# Design review: a minibinder for an archaeal peptidase A2 domain

The target was a peptidase A2 domain-containing protein from Archaea, and the sequence used may represent a single domain of it. The site combined β-strands near its N-terminus with surrounding loops, offering hydrophobic side chains, exposed backbone and several charged groups.

Target sequence: MGRIYKAVKLSSGKKSEMTVAFVDTGADETVISKRIAKKLDLKMYGEYEALSAAKEKITGKLATVTISDGKIADELVVGVSDQVFMESDEEGVETIIGIDFLQRNNVRLSFKR

Starting binder, 65 residues: SKIFPRVAKQEGDKVIFEFTDEDDEVLLRLYFEVDEDGNLKYKKYENLSGYKFEVDKDGNVIQVN

In silico complex, binder last:
């Protein structure tokens, strides 16, 4: 299965940021970079925690952001962490779309097995 | 095999995304427009490399190794 990349708009209030996200069906939670969170002036709270593929602890904050792909838009609580992008196979992106977005919006991805 | 997406241009209602290699050579270019409601609308792509990319009708990119 090849890697899937998706262009999205991330927004909060009147601020928005266009970016290309990696779609990761193995990720429980959608994550954005600190740069995007700061650009959108997101309020960060709580704690985001995950394990990298190398079993190293990844930490960050949580924030609420709207993600749209031109067909659907959804307001989600996402992780905010630069560490996830340094320790993931997807170093070239600043957004990972996880199962939370996909399931919540009934997005069906056509993957061949 | 690593590709690096970026926003190459965002001017008016035009949005151009590019995928580069690690040497900053453009491999694939995607053309979008932003409609009056602020939604991204995919238009077309350009493959500027010898690599195989699959791009669906919505502009989603599948990297073919």
């Amino acid at each position: 299965m090849g890697r899937i990349y998706k262009a999205v708009k991330l927004s909060s209030g009147k601020k928005s940021e266009m970016t290309v996200a990696f779609v990761d069906t193995g990720a429980d939670e959608t994550v954005i970079s600190k740069r995007i969170a700061k650009k959108l002036d997101l309020k960060m709270y709580g704690e985001y925690e995950a394990l990298s593929a190398a079993k190293e602890k990844i930490t960050g904050k949580l924030a609420t952001v709207t993600i749209s792909d031109g067909k659907i838009a959804d307001e989600l609580v996402v992780g905010v962490s630069d560490q996830v992008f340094m320790e993931s196979d997807e170093e070239g992106v600043e957004t990972i779309i996880g199962i939370d977005f996909l399931q919540r919006n009934n997005v069906r991805l056509s993957f061949k097995r | 095999s690593k590709i690096f997406p970026r926003v190459a241009k965002q001017e008016g209602d035009k949005v151009i995304f590019e995928f580069t290699d690690e040497d900053d050579e453009v491999l694939l270019r995607l053309y979008f427009e932003v409609d009056e409601d602020g939604n991204l609308k995919y238009k077309k792509y350009e493959n500027l490399s010898g690599y195989k990319f699959e791009v669906d009708k919505d502009g989603n990119v599948i990297q073919v190794n």

At the start, the binder's first four strands met a patch around target Tyr5, Ala7, Val8, Met18 and Val20, while its sixth strand paired with the backbone of target Arg3 and Tyr5. All structures and binding outcomes here were computed, and none was measured experimentally. Each mutant was made from, and compared with, the best binder so far, called the reference.

## 1. Lys2Ser and Ile3Val

Lys2Ser and Ile3Val, in the binder's N-terminal loop, gave a predicted gain, and this mutant became the reference. Lys2 had formed a salt bridge with target Glu91, whereas serine found no lasting partner. Valine lay against target Tyr5 as isoleucine had. The salt bridge thus appeared dispensable, although the contacts did not explain the gain or show which substitution produced it.

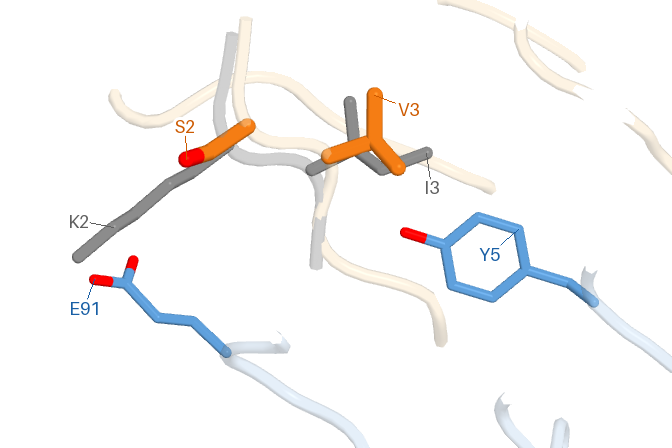
Lys2Ser and Ile3Val near target Tyr5 and Glu91, with old side chains in gray, new ones in orange and target residues in blue. Here and below, any dashes link polar atoms that lie close in one sampled model; the text counts only contacts that most of the models share.

## 2. Val55Phe

Val55Phe, in the fifth strand, caused a large predicted loss and was dropped. Valine had only grazed target Phe111, and with phenylalanine the binder could no longer be placed reliably on the target. The ring may have been too bulky for the interface or for the binder's own fold.

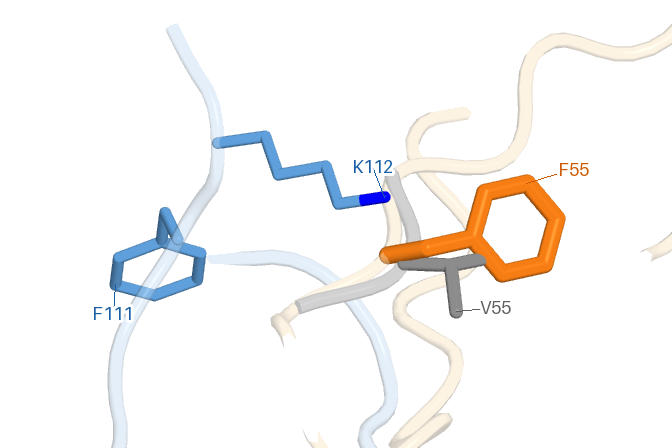
Val55Phe beside target Phe111 and Lys112.

## 3. Phe4Ile

Predicted binding was essentially unchanged by Phe4Ile in the first strand, so the reference stood. Both side chains rested against target Glu91, though binder Val7 lost contact with target Met18 in the mutant. Position 4 did not seem to need an aromatic ring.

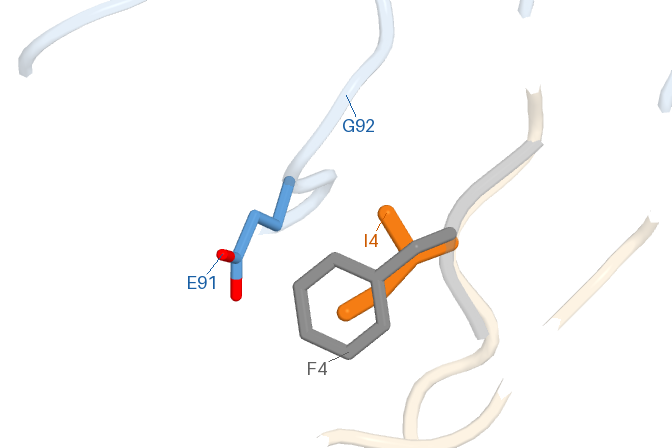
Phe4Ile with target Glu91 and Gly92.

## 4. Phe32Leu

In the third strand, Phe32Leu brought a predicted loss and was not kept. Leucine still reached target Ala7, as phenylalanine had, while binder Val7 parted from target Met18. That contact had also vanished in the neutral Phe4Ile mutant, making it a weak explanation. More plausibly, the broad ring covered the small alanine better or supported neighboring binder side chains.

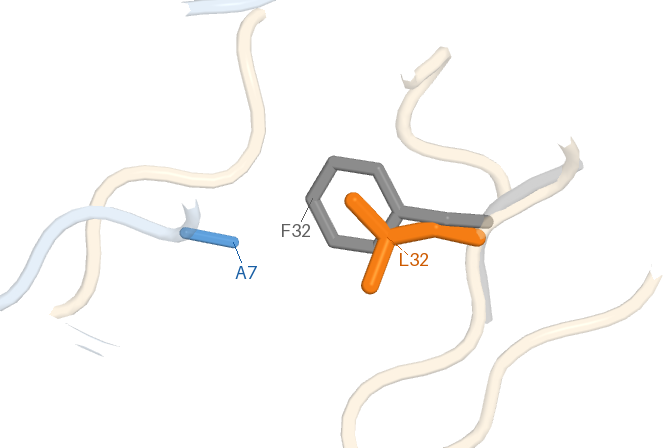
Phe32Leu next to target Ala7.

## 5. Phe4Tyr and Leu40Tyr

Combining Phe4Tyr with Leu40Tyr led to a predicted loss, leaving the reference in place. Tyr4 kept the contact with target Glu91 and added Gly92. In the fourth strand, Tyr40 retained leucine's contacts with target Val8 and Met18 and added Lys9. Binder Ser2 also gained a hydrogen bond to the backbone of target Asp89.

The wider contact may have come at the cost of crowding or a partly buried hydroxyl, but either tyrosine could have been responsible.

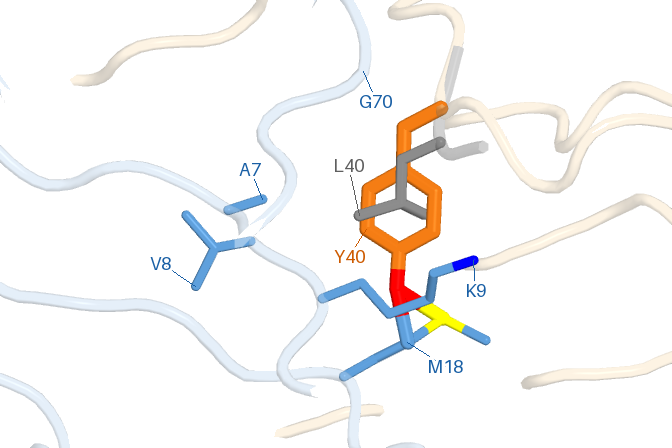
Leu40Tyr among target Ala7, Val8, Lys9, Met18 and Gly70.

## 6. Phe19Asn

A large predicted loss followed Phe19Asn in the second strand, and phenylalanine was retained. Its ring had lain against target Tyr5 and Val20, while the mutant yielded no dependable model of the complex. A small polar amide was probably a poor cover for these aromatic and aliphatic side chains.

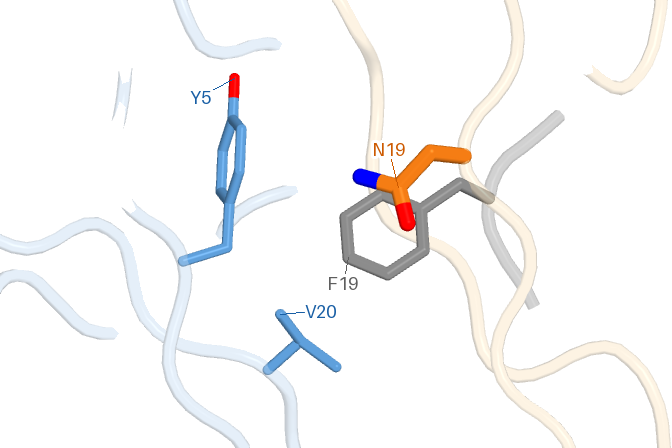
Phe19Asn with target Tyr5 and Val20.

## 7. Phe17Leu

Phe17Leu, also in the second strand, produced a large predicted loss and was discarded. Phenylalanine had spanned target Ala7, Met18, Thr19 and Val20, but leucine reached only Ala7. Binder Ile62 also lost touch with target Met1. Since leucine is hydrophobic too, the result suggested that the ring's size and flat shape mattered for bridging these target strands.

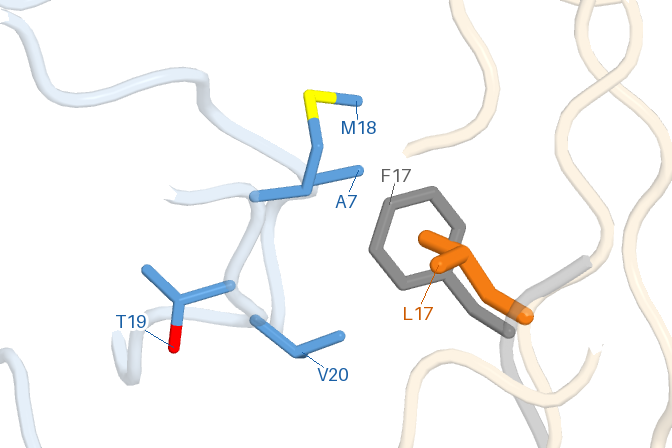
Phe17Leu facing target Ala7, Met18, Thr19 and Val20.

## 8. Phe17Tyr and Leu40Trp

Together, Phe17Tyr and Leu40Trp resulted in a large predicted loss, and neither was kept. The original residues had shared target Met18, with Phe17 extending to target Val20 and Leu40 to target Val8. The mutant's position on the target was too uncertain to assign contacts. A hydroxyl on a nonpolar patch or an oversized indole could each have disrupted the fit.

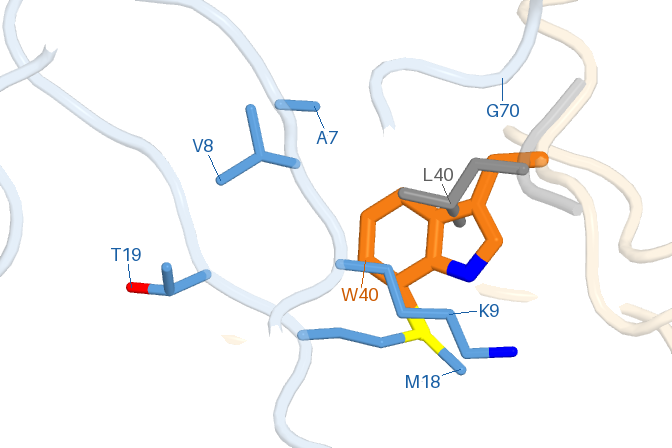
Leu40Trp amid target Ala7, Val8, Lys9, Met18, Thr19 and Gly70.

## 9. Asn39Leu

Asn39Leu, in the fourth strand, delivered a predicted gain and entered the reference. Asparagine had only brushed target Gly70, whereas leucine settled against Gly70 and Lys71. Its neighbor, binder Leu40, gained contact with target Ala7 and a backbone hydrogen bond with target Asp69. Further off, binder Gln10 reached target Met18, while binder Asp58 stopped packing against target Lys71.

Leucine can cover a glycine and the aliphatic stem of a lysine, and doing so may have seated the strand more closely along this target loop.

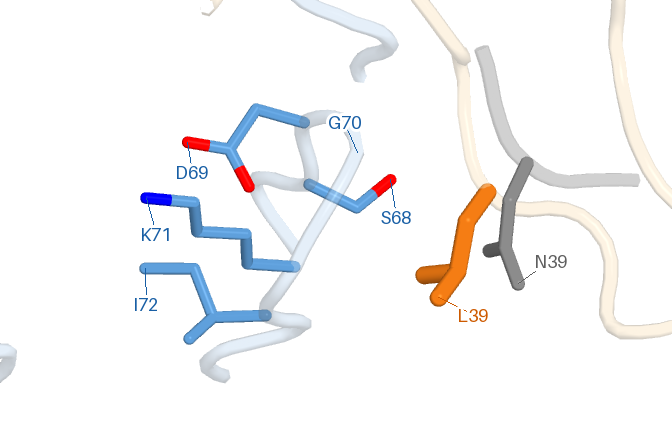
Asn39Leu alongside target Ser68, Asp69, Gly70, Lys71 and Ile72.

## 10. Asn60Trp and Val64Glu

The pair Asn60Trp and Val64Glu made no appreciable predicted difference and was not adopted. In the sixth strand, Asn60 had hydrogen-bonded to target Lys6 and touched Leu109. Tryptophan exchanged that bond for packing across target Lys6, Val23, Leu102, Val107 and Leu109. In the C-terminal loop, Glu64 formed a salt bridge with target Arg113, which valine had scarcely reached.

Binder Asp58 also replaced Leu39 in packing against target Lys71. The added contacts may simply have offset those surrendered.

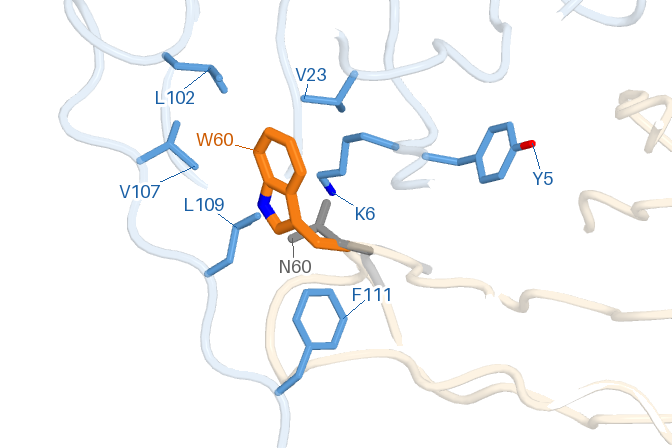
Asn60Trp with target residues including Lys6, Val23, Leu102, Val107 and Leu109.

## 11. Val3Leu, Glu54Asp and Ile62Val

With Val3Leu, Glu54Asp and Ile62Val, predicted binding stayed level and the reference was retained. Leu3 preserved the contact with target Tyr5. The shorter Asp54, in the fifth strand, traded a hydrogen bond to the backbone of target Lys112 for contact with Phe111. In the sixth strand, Val62 kept target Met1, Gly2 and Phe111 but no longer reached Ile4. These conservative substitutions seemed tolerable as a set.

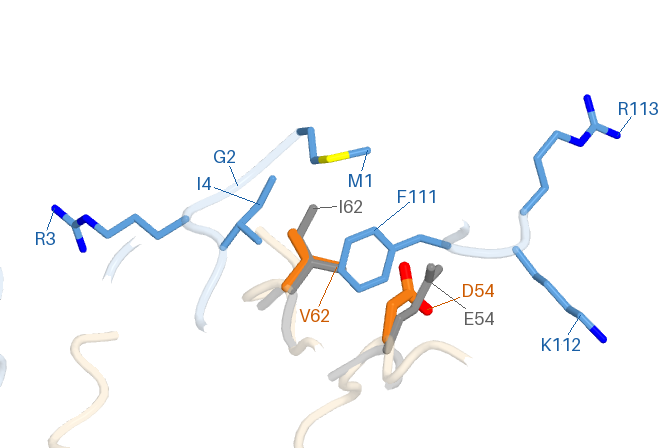
Glu54Asp and Ile62Val near target Met1 through Ile4 and Phe111 through Arg113.

## 12. Val3Ile, Phe17Leu and Glu54Thr

The mutant carrying Val3Ile, Phe17Leu and Glu54Thr showed a large predicted loss and was set aside. Ile3 still met target Tyr5, but Leu17 again held only target Ala7, and Thr54 lost the bond to target Lys112. Binder Asp56, Asn60 and Ile62 also lost packing against target Phe111, Leu109 and Gly2, respectively. Given its effect alone, Phe17Leu was the likeliest cause, though the others could have contributed.

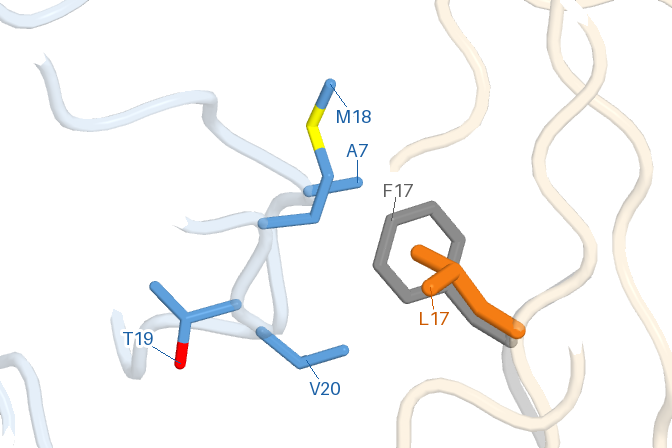
Phe17Leu with target Ala7, Met18, Thr19 and Val20.

## 13. Lys57Glu, Ile62Leu and Gln63Val

Lys57Glu, Ile62Leu and Gln63Val yielded a predicted gain, and all were carried into the new reference. Lys57, in a binder loop, had placed a positive charge near target Lys71. Glutamate removed that pairing and only skimmed target Ser110. Leu62 kept target Gly2 and Phe111 while releasing Met1 and Ile4. Val63 preserved the backbone hydrogen bond with target Arg3 and added packing against Tyr5, and the backbone of binder Ser1 gained a bond to target Arg3.

Reduced repulsion and a strand-favoring valine beside the tyrosine were both plausible benefits, but neither was tested alone.

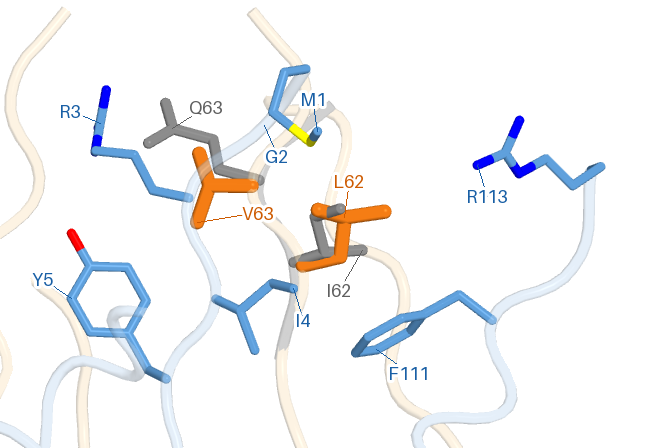
Ile62Leu and Gln63Val beside target Met1 through Tyr5, Phe111 and Arg113.

## 14. Ser2Ala, Phe4Leu and Phe19Tyr

No clear predicted change came from Ser2Ala, Phe4Leu and Phe19Tyr, so the reference remained. Position 2 stayed at the fringe of the interface, Leu4 kept target Glu91, and Tyr19 kept target Tyr5 and Val20. Binder Ser1 lost its bond to target Arg3, and binder Val3 left target Tyr5. Set against Phe19Asn, this suggested that position 19 could accept a polar group provided the ring remained.

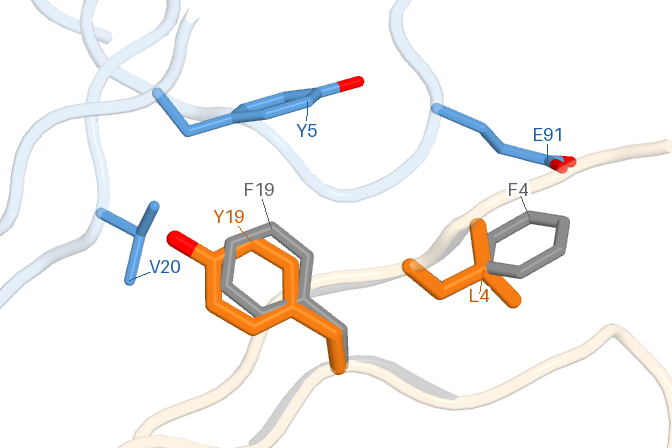
Phe4Leu and Phe19Tyr with target Tyr5, Val20 and Glu91.

## 15. Ser1Gly, Lys41Arg and Val61Leu

Ser1Gly, Lys41Arg and Val61Leu incurred a predicted loss and were not carried forward. Gly1 kept the backbone bond to target Arg3. In the fourth strand, Lys41 had lain against target Gly70 and hydrogen-bonded to its backbone, but arginine made only marginal contact. Leu61 retained its backbone pairing with target Tyr5 and added packing there, while binder Val7 lost target Met18. The missing lysine bond or leucine's weaker strand preference might have explained the loss.

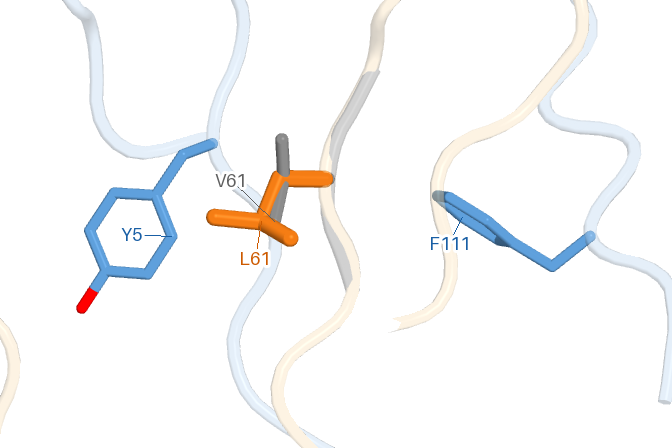
Val61Leu near target Tyr5 and Phe111.

## 16. Val34Ile

Val34Ile, in the third strand, was predicted to be neutral and was not retained. The extra carbon turned a glancing contact with target Met18 into steady packing. Other binder residues already covered that methionine, so perhaps little remained to be gained.

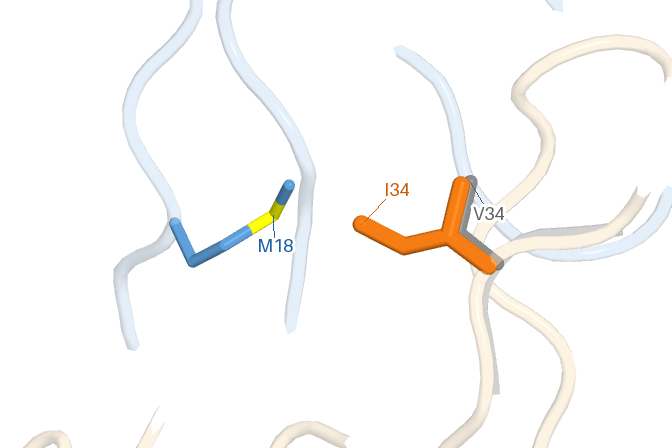
Val34Ile next to target Met18.

## 17. Ser2Lys, Asp35Asn and Val64Leu

Introducing Ser2Lys, Asp35Asn and Val64Leu left predicted binding about the same, and the reference held. Lys2 restored the salt bridge with target Glu91, and binder Leu39 picked up target Ile72. Binder positions 35 and 64 had no persistent target partner before or after. As in the first mutant, the salt bridge seemed to offer little, possibly because water competed for both charges.

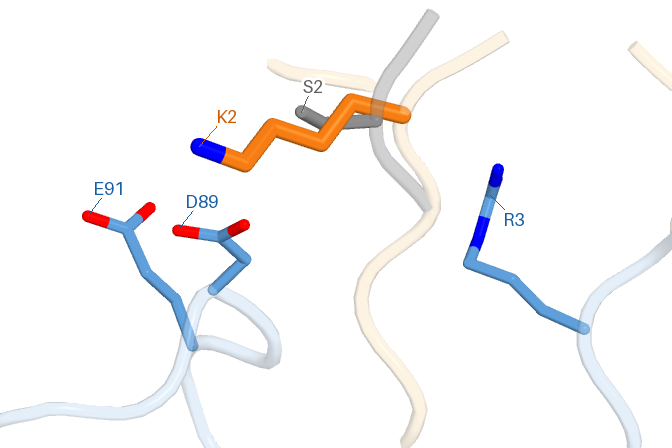
Ser2Lys with target Arg3, Asp89 and Glu91.

## 18. Val61Gly

Val61Gly, in the sixth strand, gave a predicted loss, so valine stayed. The backbone hydrogen bond with target Tyr5 survived, while binder Asn60 shifted its packing from target Phe111 to Lys6. Flexible glycine probably held the strand less firmly than β-branched valine, a reading also compatible with the loss in the mutant containing Val61Leu.

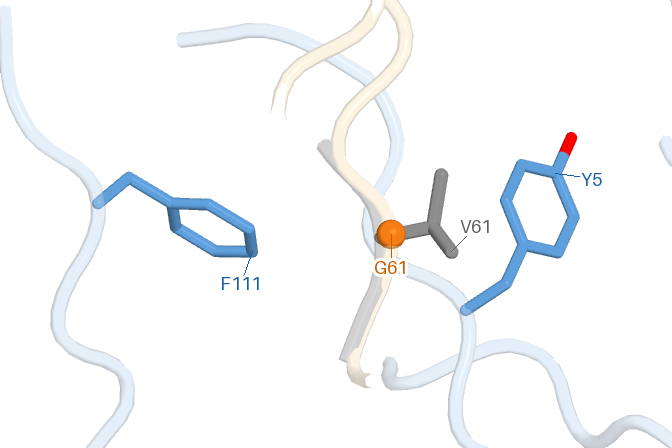
Val61Gly beside target Tyr5 and Phe111.

## The best design

Mutant 13 was best overall, with a large predicted gain over the start and a confidently modelled interface. It carried Lys2Ser, Ile3Val, Asn39Leu, Lys57Glu, Ile62Leu and Gln63Val.

Final binder sequence: SSVFPRVAKQEGDKVIFEFTDEDDEVLLRLYFEVDEDGLLKYKKYENLSGYKFEVDEDGNVLVVN

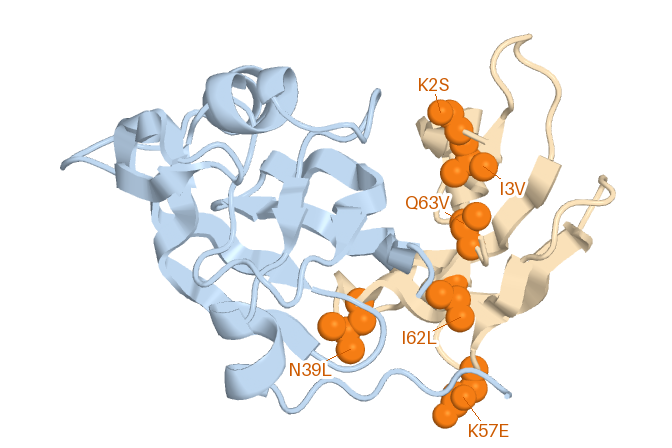
The final complex, with the target in pale blue, the binder in pale orange and side chains that differ from the start as orange spheres.

## What this target wants from a binder

The predictions favored aromatic cover over target Tyr5, Ala7, Met18 and Val20: phenylalanine at binder positions 17 and 32, and phenylalanine or tyrosine at 19. Along target Asp69 to Lys71 they favored leucine at binder position 39, the only gain traced to a single substitution. They also supported keeping binder Leu40 and Lys41, although that evidence came from combined substitutions.

Against the backbone of target Arg3 and Tyr5, the preferred binder strand had valine at 61. Binder Leu62, Val63 and a glutamate replacing Lys57 were favored as a group, while positions 3, 4 and 34 tolerated modest hydrophobic exchanges.

The predictions argued against shrinking the aromatic residues at binder positions 17, 19 and 32, placing phenylalanine at 55 or glycine at 61, and, less certainly, putting a large aromatic at 40. Mutants with added salt bridges to target Glu91 or Arg113 showed no predicted advantage.